Researcher: What is the target, and where does the binder sit?

Modeller: It is a head-tail adaptor protein from Alphaproteobacteria. The site spans its N-terminal helix, neighbouring strands and nearby loops. All structures and effects here come from comparing computed predictions, with nothing measured.

Researcher: The target sequence is: MSAFDSAMATLLADPNMGNDGEWQAAAGGAWTAIRLLLSTPAELVPGLGATSGRAIAVQATIRNADLAQPPRRGDLLRWAATTYRVETVEPDPLGLTCRLGLARTS

The starting minibinder, 77 residues long, is: DFPDLAKDFAKFNGANKKIKVKKDDDTLIVTFTVGDDTVTLRLTEHDDDDDDDKERRVTIEFFMNNGKHFTLDVILK

Predicted complex (target, then binder):
Amino acid sequence: MSAFDSAMATLLADPNMGNDGEWQAAAGGAWTAIRLLLSTPAELVPGLGATSGRAIAVQATIRNADLAQPPRRGDLLRWAATTYRVETVEPDPLGLTCRLGLARTS
Amino acid sequence: DFPDLAKDFAKFNGANKKIKVKKDDDTLIVTFTVGDDTVTLRLTEHDDDDDDDKERRVTIEFFMNNGKHFTLDVILK
């Protein structure tokens, strides 16, 4: 485990920063527990989110090692009794975490 | 708040990883060491809040051994 991966795992485990959620791959299957960091959504980039999908309501950061497979557009995240769909995936420079743009499914 | 976060990070200190925490005004400096690898985090809490209900946010800057720099904005619970 790298120091960066360890730091991210620690942030995700922290009760002040980490949030409990559930994850389901777009292919289906069981919902599995996951920890996430939340941030306010970035301004939409023209041609990416505004014309082809729902507005991004939440951004979350997750650790790739906590998933059975890399996160993909269409995967589902459940947090705070609300289900979101992954619309964008931005890997970190080391490829160990992803920042996800999340749109509400309802 | 930053004093609570410093205590939280100290809890994860262990044999396989060492965590050093230094507080400097509105900034928390946290260094993670795993073997020969290190990363330094600089956490800055946003105190610009005229709103009573505005969410608490922290900017986290990662300073890695390879010279790469990574930044997250995180909403505190």

That is the current lead, and each mutant builds on the lead of the moment. How does changing binder aspartate 8 to threonine affect binding strength?

Modeller: Asp8, in the binder's helix, hydrogen-bonds to target Asn16 and lies against Pro15 and the like-charged Asp14. Predicted binding is essentially unaffected, so the lead stays. Thr8 hydrogen-bonds to target Asp14 instead, and relief of repulsion may offset the lost contacts.

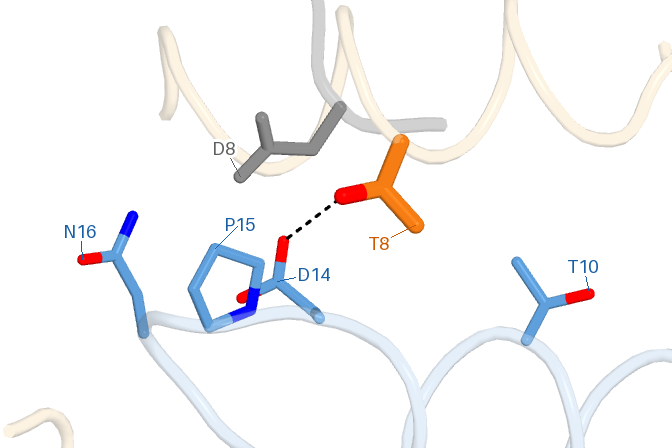
Aspartate 8 to threonine near target Asp14 and Asn16, with the old side chain gray, the new one orange and target residues blue. These views use one predicted model apiece and draw its polar contacts as dashes; a bond that most other predictions lack is treated as absent in the text.

Researcher: Does leucine 76 to valine improve binding?

Modeller: Leu76, on the binder's fifth strand, rests on target Met17. Predicted binding is on a par with the lead. Valine still reaches Met17 and adds target Asn16, so a shorter hydrophobic side chain apparently suffices.

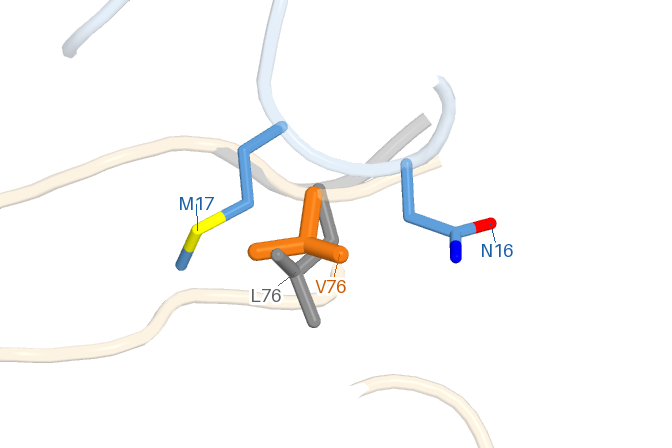
Leucine 76 to valine beside target Asn16 and Met17.

Researcher: Is the binder more or less sticky with aspartate 8 to alanine, phenylalanine 12 to aspartate, isoleucine 75 to proline and leucine 76 to serine?

Modeller: Besides the contacts at 8 and 76, Phe12 touches target Thr10 and Ala13, while Ile75 lies along target Leu38 to Thr40, bonding backbone to backbone with Leu38. The mutant is predicted to be far less sticky. That bond disappears, Ala8 and Ser76 only graze the target, and Asp12 hydrogen-bonds to target Thr10. Proline lacks an amide hydrogen, making broken strand pairing a plausible cause, though it is not isolated.

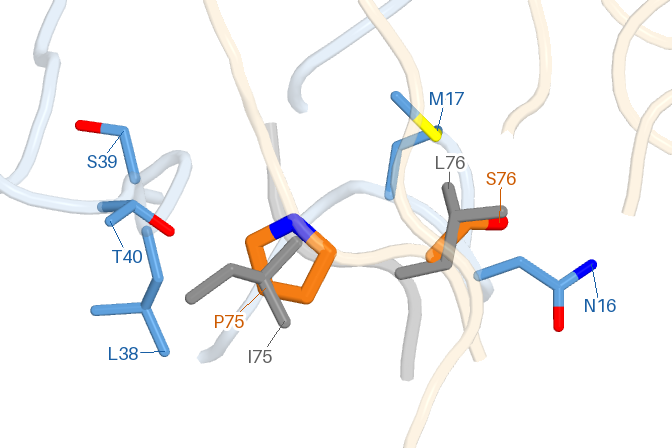
Isoleucine 75 to proline and leucine 76 to serine near target Met17, Leu38 and Ser39.

Researcher: Do phenylalanine 9 to threonine, isoleucine 60 to tryptophan, phenylalanine 62 to aspartate and threonine 71 to serine make a stronger binder?

Modeller: Phe9 contacts target Thr10 and Leu11, Ile60 meets Leu11 and Met17, Phe62 covers Phe4, Met8 and Leu11, and Thr71 brushes Arg99. The prediction is a far weaker binder. No reliable pose emerges, so the new contacts are unknown. Placing charge and extra bulk against this hydrophobic patch may disrupt it.

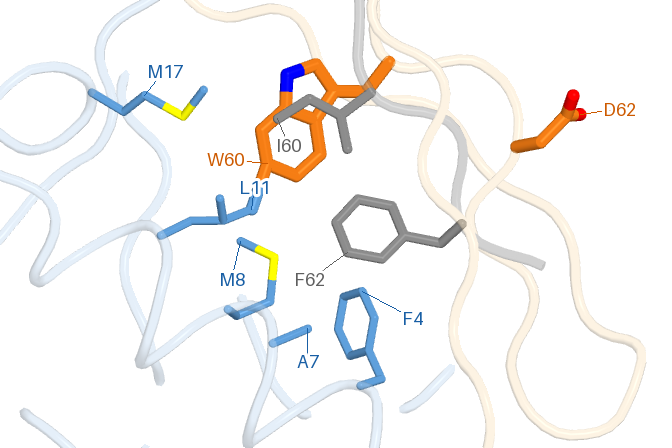
Isoleucine 60 to tryptophan and phenylalanine 62 to aspartate with target Phe4, Met8, Leu11 and Met17.

Researcher: Should I expect a boost from aspartate 8 to methionine, phenylalanine 9 to tyrosine, leucine 72 to threonine and valine 74 to tryptophan?

Modeller: Asp8 sits by target Asp14, Phe9 on Thr10 and Leu11, Leu72 on Thr61, and Val74 on Met17 and Leu37. Expect a steep decline. Met8 touches target Asp14 and Met17, and Trp74 spreads from the target's helix to its strand, but Tyr9 loses steady contact and Thr72 scarcely reaches. The bulky tryptophan might wedge the binder's helix away.

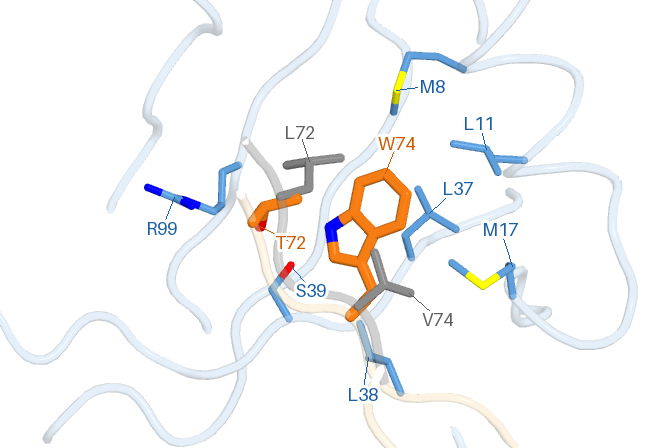
Valine 74 to tryptophan and leucine 72 to threonine among target Met8, Leu11, Met17 and Leu37.

Researcher: What is the impact of aspartate 8 to arginine, phenylalanine 32 to isoleucine, valine 34 to isoleucine and valine 74 to alanine?

Modeller: Asp8 faces target Asp14, Phe32 covers Ala7 and Thr10, Val34 meets Ala3, and Val74 meets Met17 and Leu37. Computed binding strength is about unchanged. Arg8 forms a salt bridge with target Asp14, both isoleucines touch Ala3, and Ala74 makes only glancing contact. The favorable charge pair brings no net gain, perhaps because water competes for it.

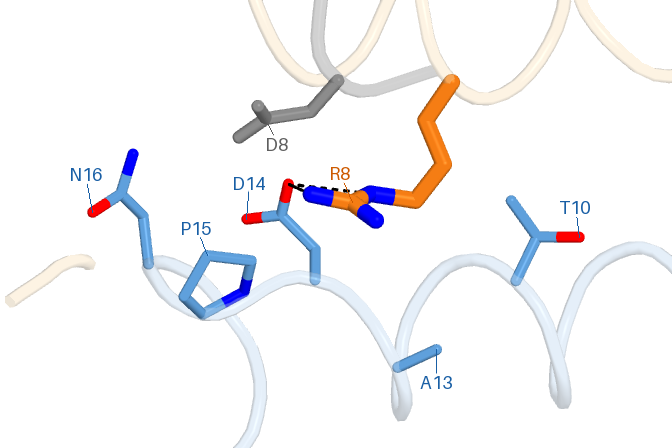
Aspartate 8 to arginine near target Thr10 and Asp14.

Researcher: Does binding improve with phenylalanine 12 to leucine, phenylalanine 70 to glutamate, isoleucine 75 to leucine and lysine 77 to asparagine?

Modeller: Phe12 touches target Thr10 and Ala13, and Phe70 lies on Phe4, Asp92 and Pro93. Ile75 and Lys77 make backbone bonds to target Leu38 and Asn16, respectively. Modelled binding is level with the starting design, which still leads. Both backbone bonds survive, Leu12 keeps target Thr10, and Glu70 keeps only Pro93. New bonds from Asn77 to the target backbone at Pro15 and Gly18 may compensate.

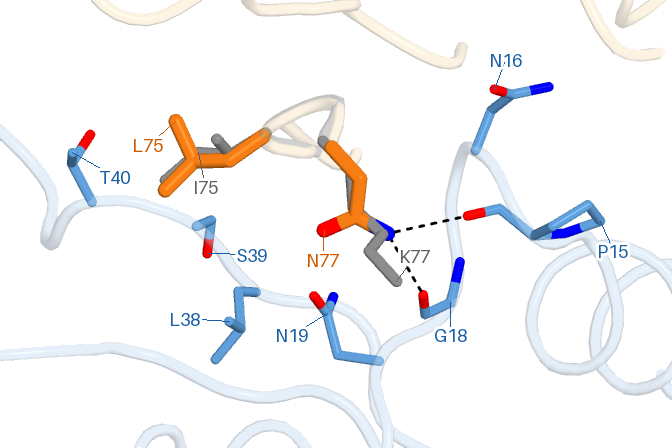
Isoleucine 75 to leucine and lysine 77 to asparagine along target Asn16, Gly18 and Leu38.

Researcher: How does stickiness respond to threonine 27 to isoleucine, phenylalanine 32 to isoleucine, phenylalanine 70 to tyrosine and leucine 76 to arginine?

Modeller: Thr27 has no stable target contact. Phe32 covers target Ala7 and Thr10, Phe70 meets Phe4, Asp92 and Pro93, and Leu76 meets Met17. This mutant is predicted to be stickier and becomes the current lead, carrying all four substitutions forward. Tyr70 and Arg76 keep their partners, Ile32 keeps Ala7, and Ile27 stays clear. Binder Val58 now reaches target Met17, and the backbone of binder Asp73 bonds to target Ser39. The sheet may sit better, but no single substitution can take credit.

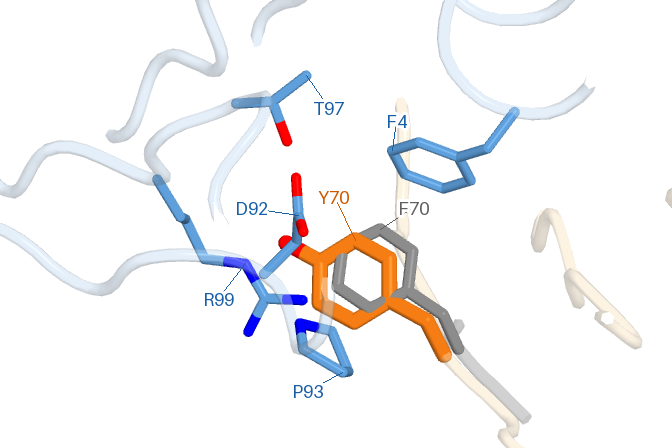
Phenylalanine 70 to tyrosine beside target Phe4, Asp92 and Pro93.

Researcher: Is the binder stronger with isoleucine 32 to methionine, glutamate 55 to glutamine, phenylalanine 62 to tyrosine and leucine 72 to glutamate?

Modeller: Ile32 touches target Ala7, Phe62 covers Phe4, Met8 and Leu11, and Leu72 meets Met8 and Thr61. Glu55 has no regular partner. The mutant is predicted to be weaker. Met32 adds target Ala3 and Ser6, and Tyr62 keeps its neighbours, while Glu72 hydrogen-bonds to Thr61 but leaves Met8. Burying polar groups here may cost more than that bond returns.

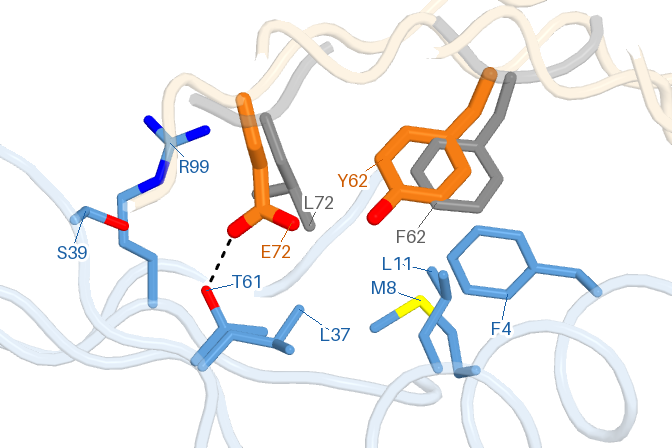
Phenylalanine 62 to tyrosine and leucine 72 to glutamate near target Phe4, Met8, Leu11 and Thr61.

Researcher: Should I expect phenylalanine 12 to isoleucine to boost binding?

Modeller: In the current lead, Phe12 rests on target Thr10. A boost is predicted, and Ile12 joins the lead. It only skims Thr10, so the contacts do not explain the gain.

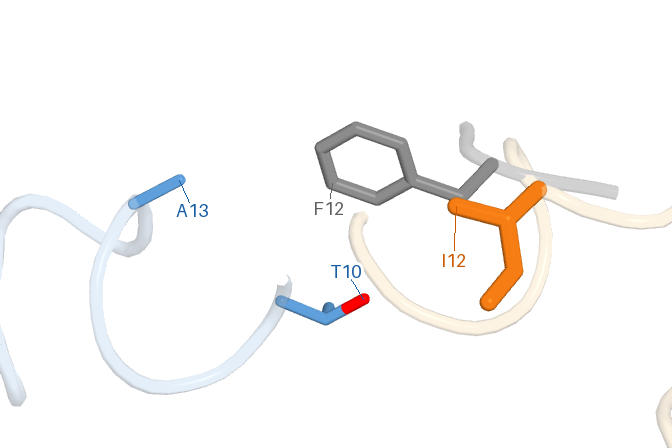
Phenylalanine 12 to isoleucine near target Thr10 and Ala13.

Researcher: What does leucine 5 to isoleucine do to binding strength?

Modeller: Leu5, in the binder's helix, nestles against target Leu11, Asp14 and Met17. Predicted strength is about the same. Isoleucine keeps those partners, probably because it is similarly sized and hydrophobic.

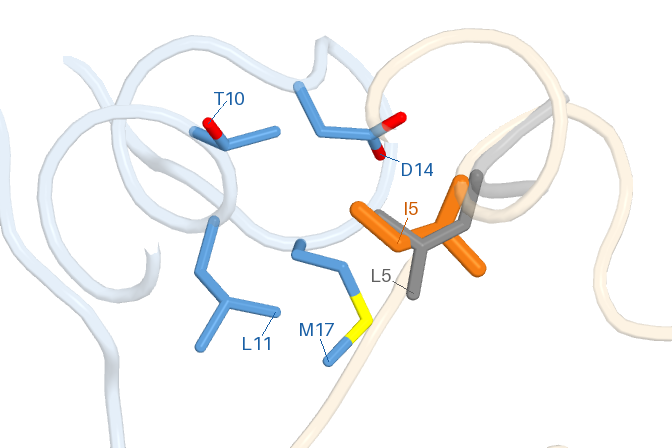
Leucine 5 to isoleucine against target Leu11, Asp14 and Met17.

Researcher: Do proline 3 to asparagine, valine 34 to isoleucine, aspartate 53 to lysine and valine 74 to alanine improve on the current lead?

Modeller: Pro3 and Asp53 lack steady contacts. Val34 touches target Ala3, and Val74 touches Met17 and Leu37. Computed binding is comparable, so the lead stands. Ile34 keeps Ala3 and Ala74 loosens its hold, suggesting some latitude at both positions.

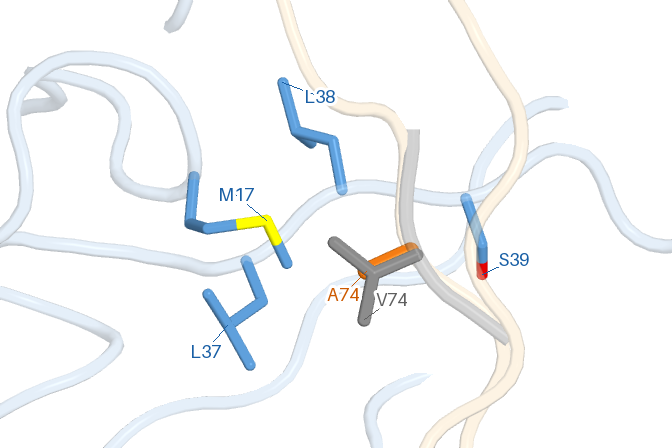
Valine 74 to alanine near target Met17 and Leu37.

Researcher: Does stickiness change with leucine 5 to arginine, glutamate 55 to serine, isoleucine 60 to phenylalanine and aspartate 73 to serine?

Modeller: Leu5 contacts target Leu11, Asp14 and Met17, Glu55 brushes Thr40, Ile60 meets Leu11, and Asp73's backbone bonds to Ser39. The modelled binder is much less sticky. Ser73 keeps that bond and Phe60 touches target Leu11 and Met17, but Arg5 nearly disengages and binder Phe62 loses Leu11. Charge at 5 and crowding at 60 could both disturb this hydrophobic cluster.

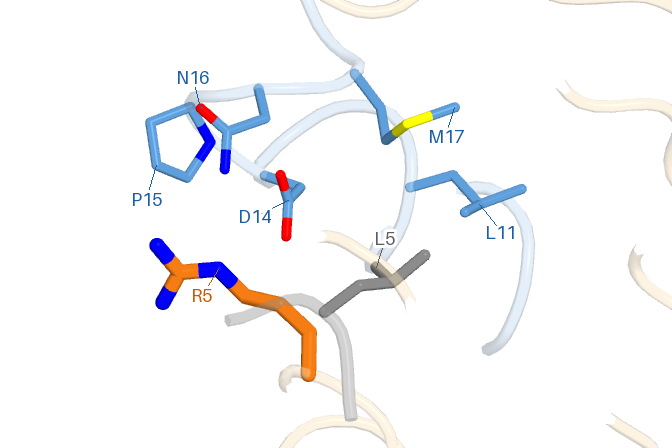
Leucine 5 to arginine with target Leu11, Asp14, Asn16 and Met17.

Researcher: Does aspartate 1 to serine give a stronger binder?

Modeller: Asp1, at the binder's tip, has no lasting target contact. The mutant is predicted to bind about as well. Serine finds no partner either, which probably explains it.

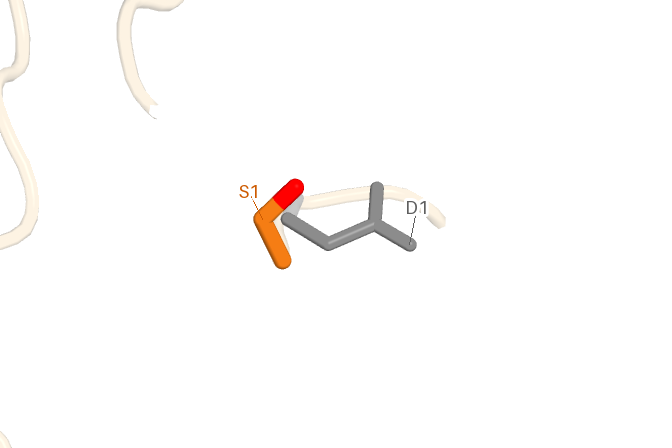
Aspartate 1 to serine, with no target residue close enough to draw.

Researcher: Is a boost likely from aspartate 4 to leucine, phenylalanine 9 to tyrosine, aspartate 37 to glutamate and leucine 72 to isoleucine?

Modeller: Asp4 grazes target Asp14 and Asn16, Phe9 covers Ala7, Thr10 and Leu11, Asp37 bonds to Ala3's backbone, and Leu72 meets Met8. Expect a large decline. Glu37 keeps the bond, but Leu4 has no steady partner, Tyr9 retains only target Thr10, and Ile72 touches lightly. A hydroxyl at 9 or altered branching at 72 may spoil a close fit. Every mutant changing either position fares worse, though always with other substitutions present.

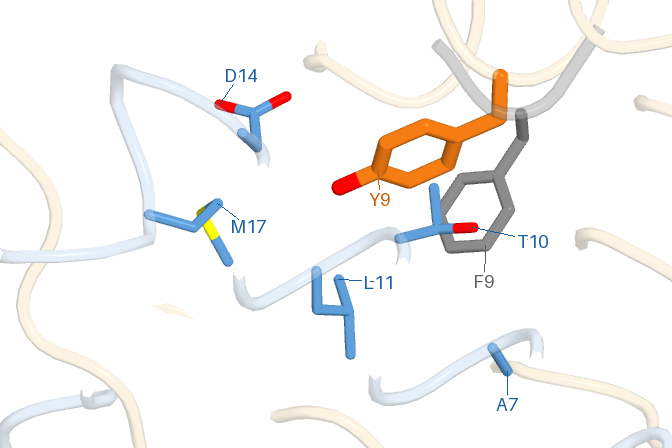
Phenylalanine 9 to tyrosine near target Ala7, Thr10 and Leu11.

Researcher: What is the impact of valine 74 to alanine alone?

Modeller: Val74, on the fifth strand, contacts target Met17 and Leu37. Predicted binding is essentially unaffected. Alanine hardly reaches them, and binder Asp73 loses its bond to target Ser39, so those contacts appear dispensable.

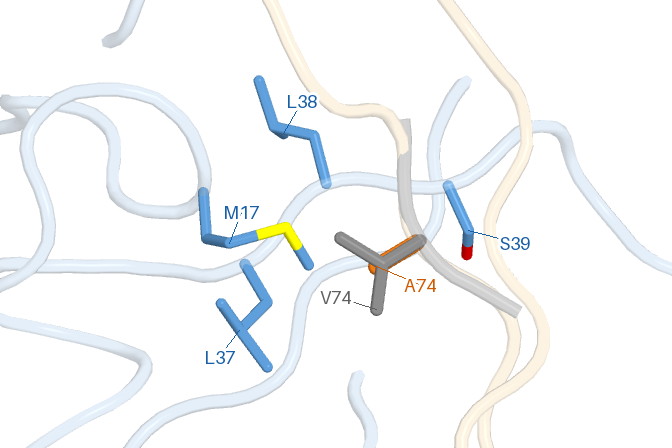
Valine 74 to alanine beside target Met17, Leu37 and Ser39.

Researcher: Does lysine 23 to valine improve binding?

Modeller: Lys23, on the binder's first strand, makes no consistent target contact. Modelled binding is on a par, presumably because valine also stays outside the interface.

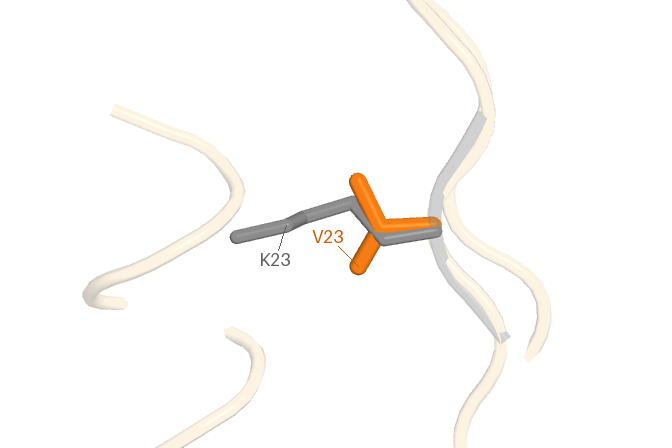
Lysine 23 to valine, with no target residue near enough to show.

Researcher: Is the binder more or less sticky with leucine 41 to valine?

Modeller: Leu41, on the third strand, leans on target Ala7. The mutant is predicted to be about equally sticky. Val41 only brushes Ala7, but small shifts, such as binder Val39 reaching target Phe4, may compensate.

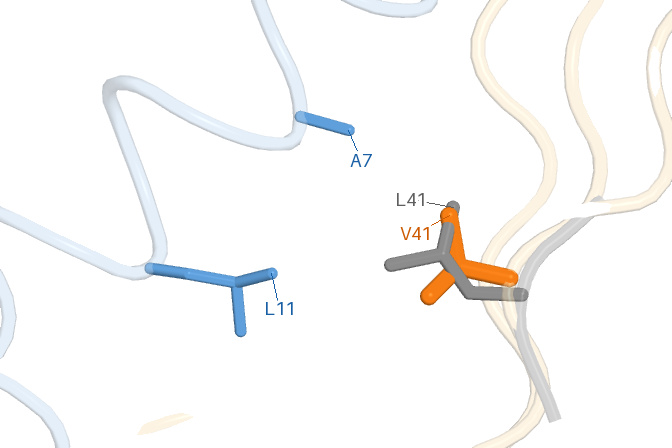
Leucine 41 to valine near target Ala7 and Leu11.

Researcher: Which design comes out best overall?

Modeller: The lead carrying Ile12, Ile27, Ile32, Tyr70 and Arg76. It is predicted to bind far better than the start, with a confidently modelled interface. Its sequence is: DFPDLAKDFAKINGANKKIKVKKDDDILIVTITVGDDTVTLRLTEHDDDDDDDKERRVTIEFFMNNGKHYTLDVIRK

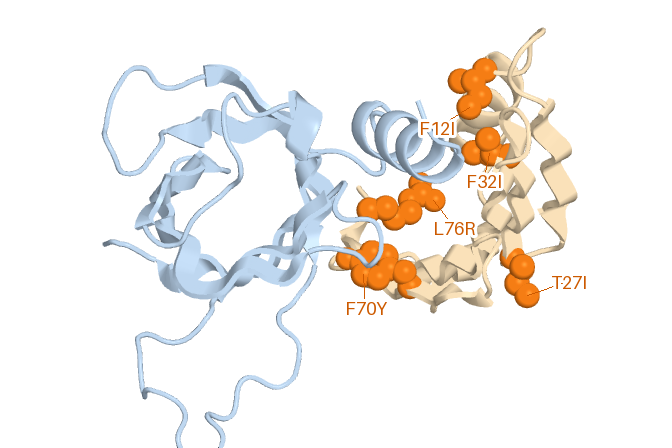
The final complex, with the target pale blue, the binder pale orange and side chains that differ from the start as orange spheres.

Researcher: What does this target want from a binder?

Modeller: The predictions favor a hydrophobic cover over target Phe4, Ala7, Met8, Leu11 and Met17. On the binder, that means leucine or isoleucine at 5, phenylalanine at 9 and 62, isoleucine at 60 and leucine at 72, though most of this evidence comes from combined substitutions. They also favor keeping the backbone bonds from binder positions 75 and 77 to target Leu38 and Asn16, which survive some side-chain changes.

Isoleucine at binder position 12 is the only isolated gain, while Ile27, Ile32, Tyr70 and Arg76 are favored as a group. Positions 41 and 74 accept smaller side chains, and removing the negative charge at 8 brings no clear benefit. The predictions argue against proline at 75, large aromatics at 60 or 74, and charged or polar groups at 5, 9, 62 and 72.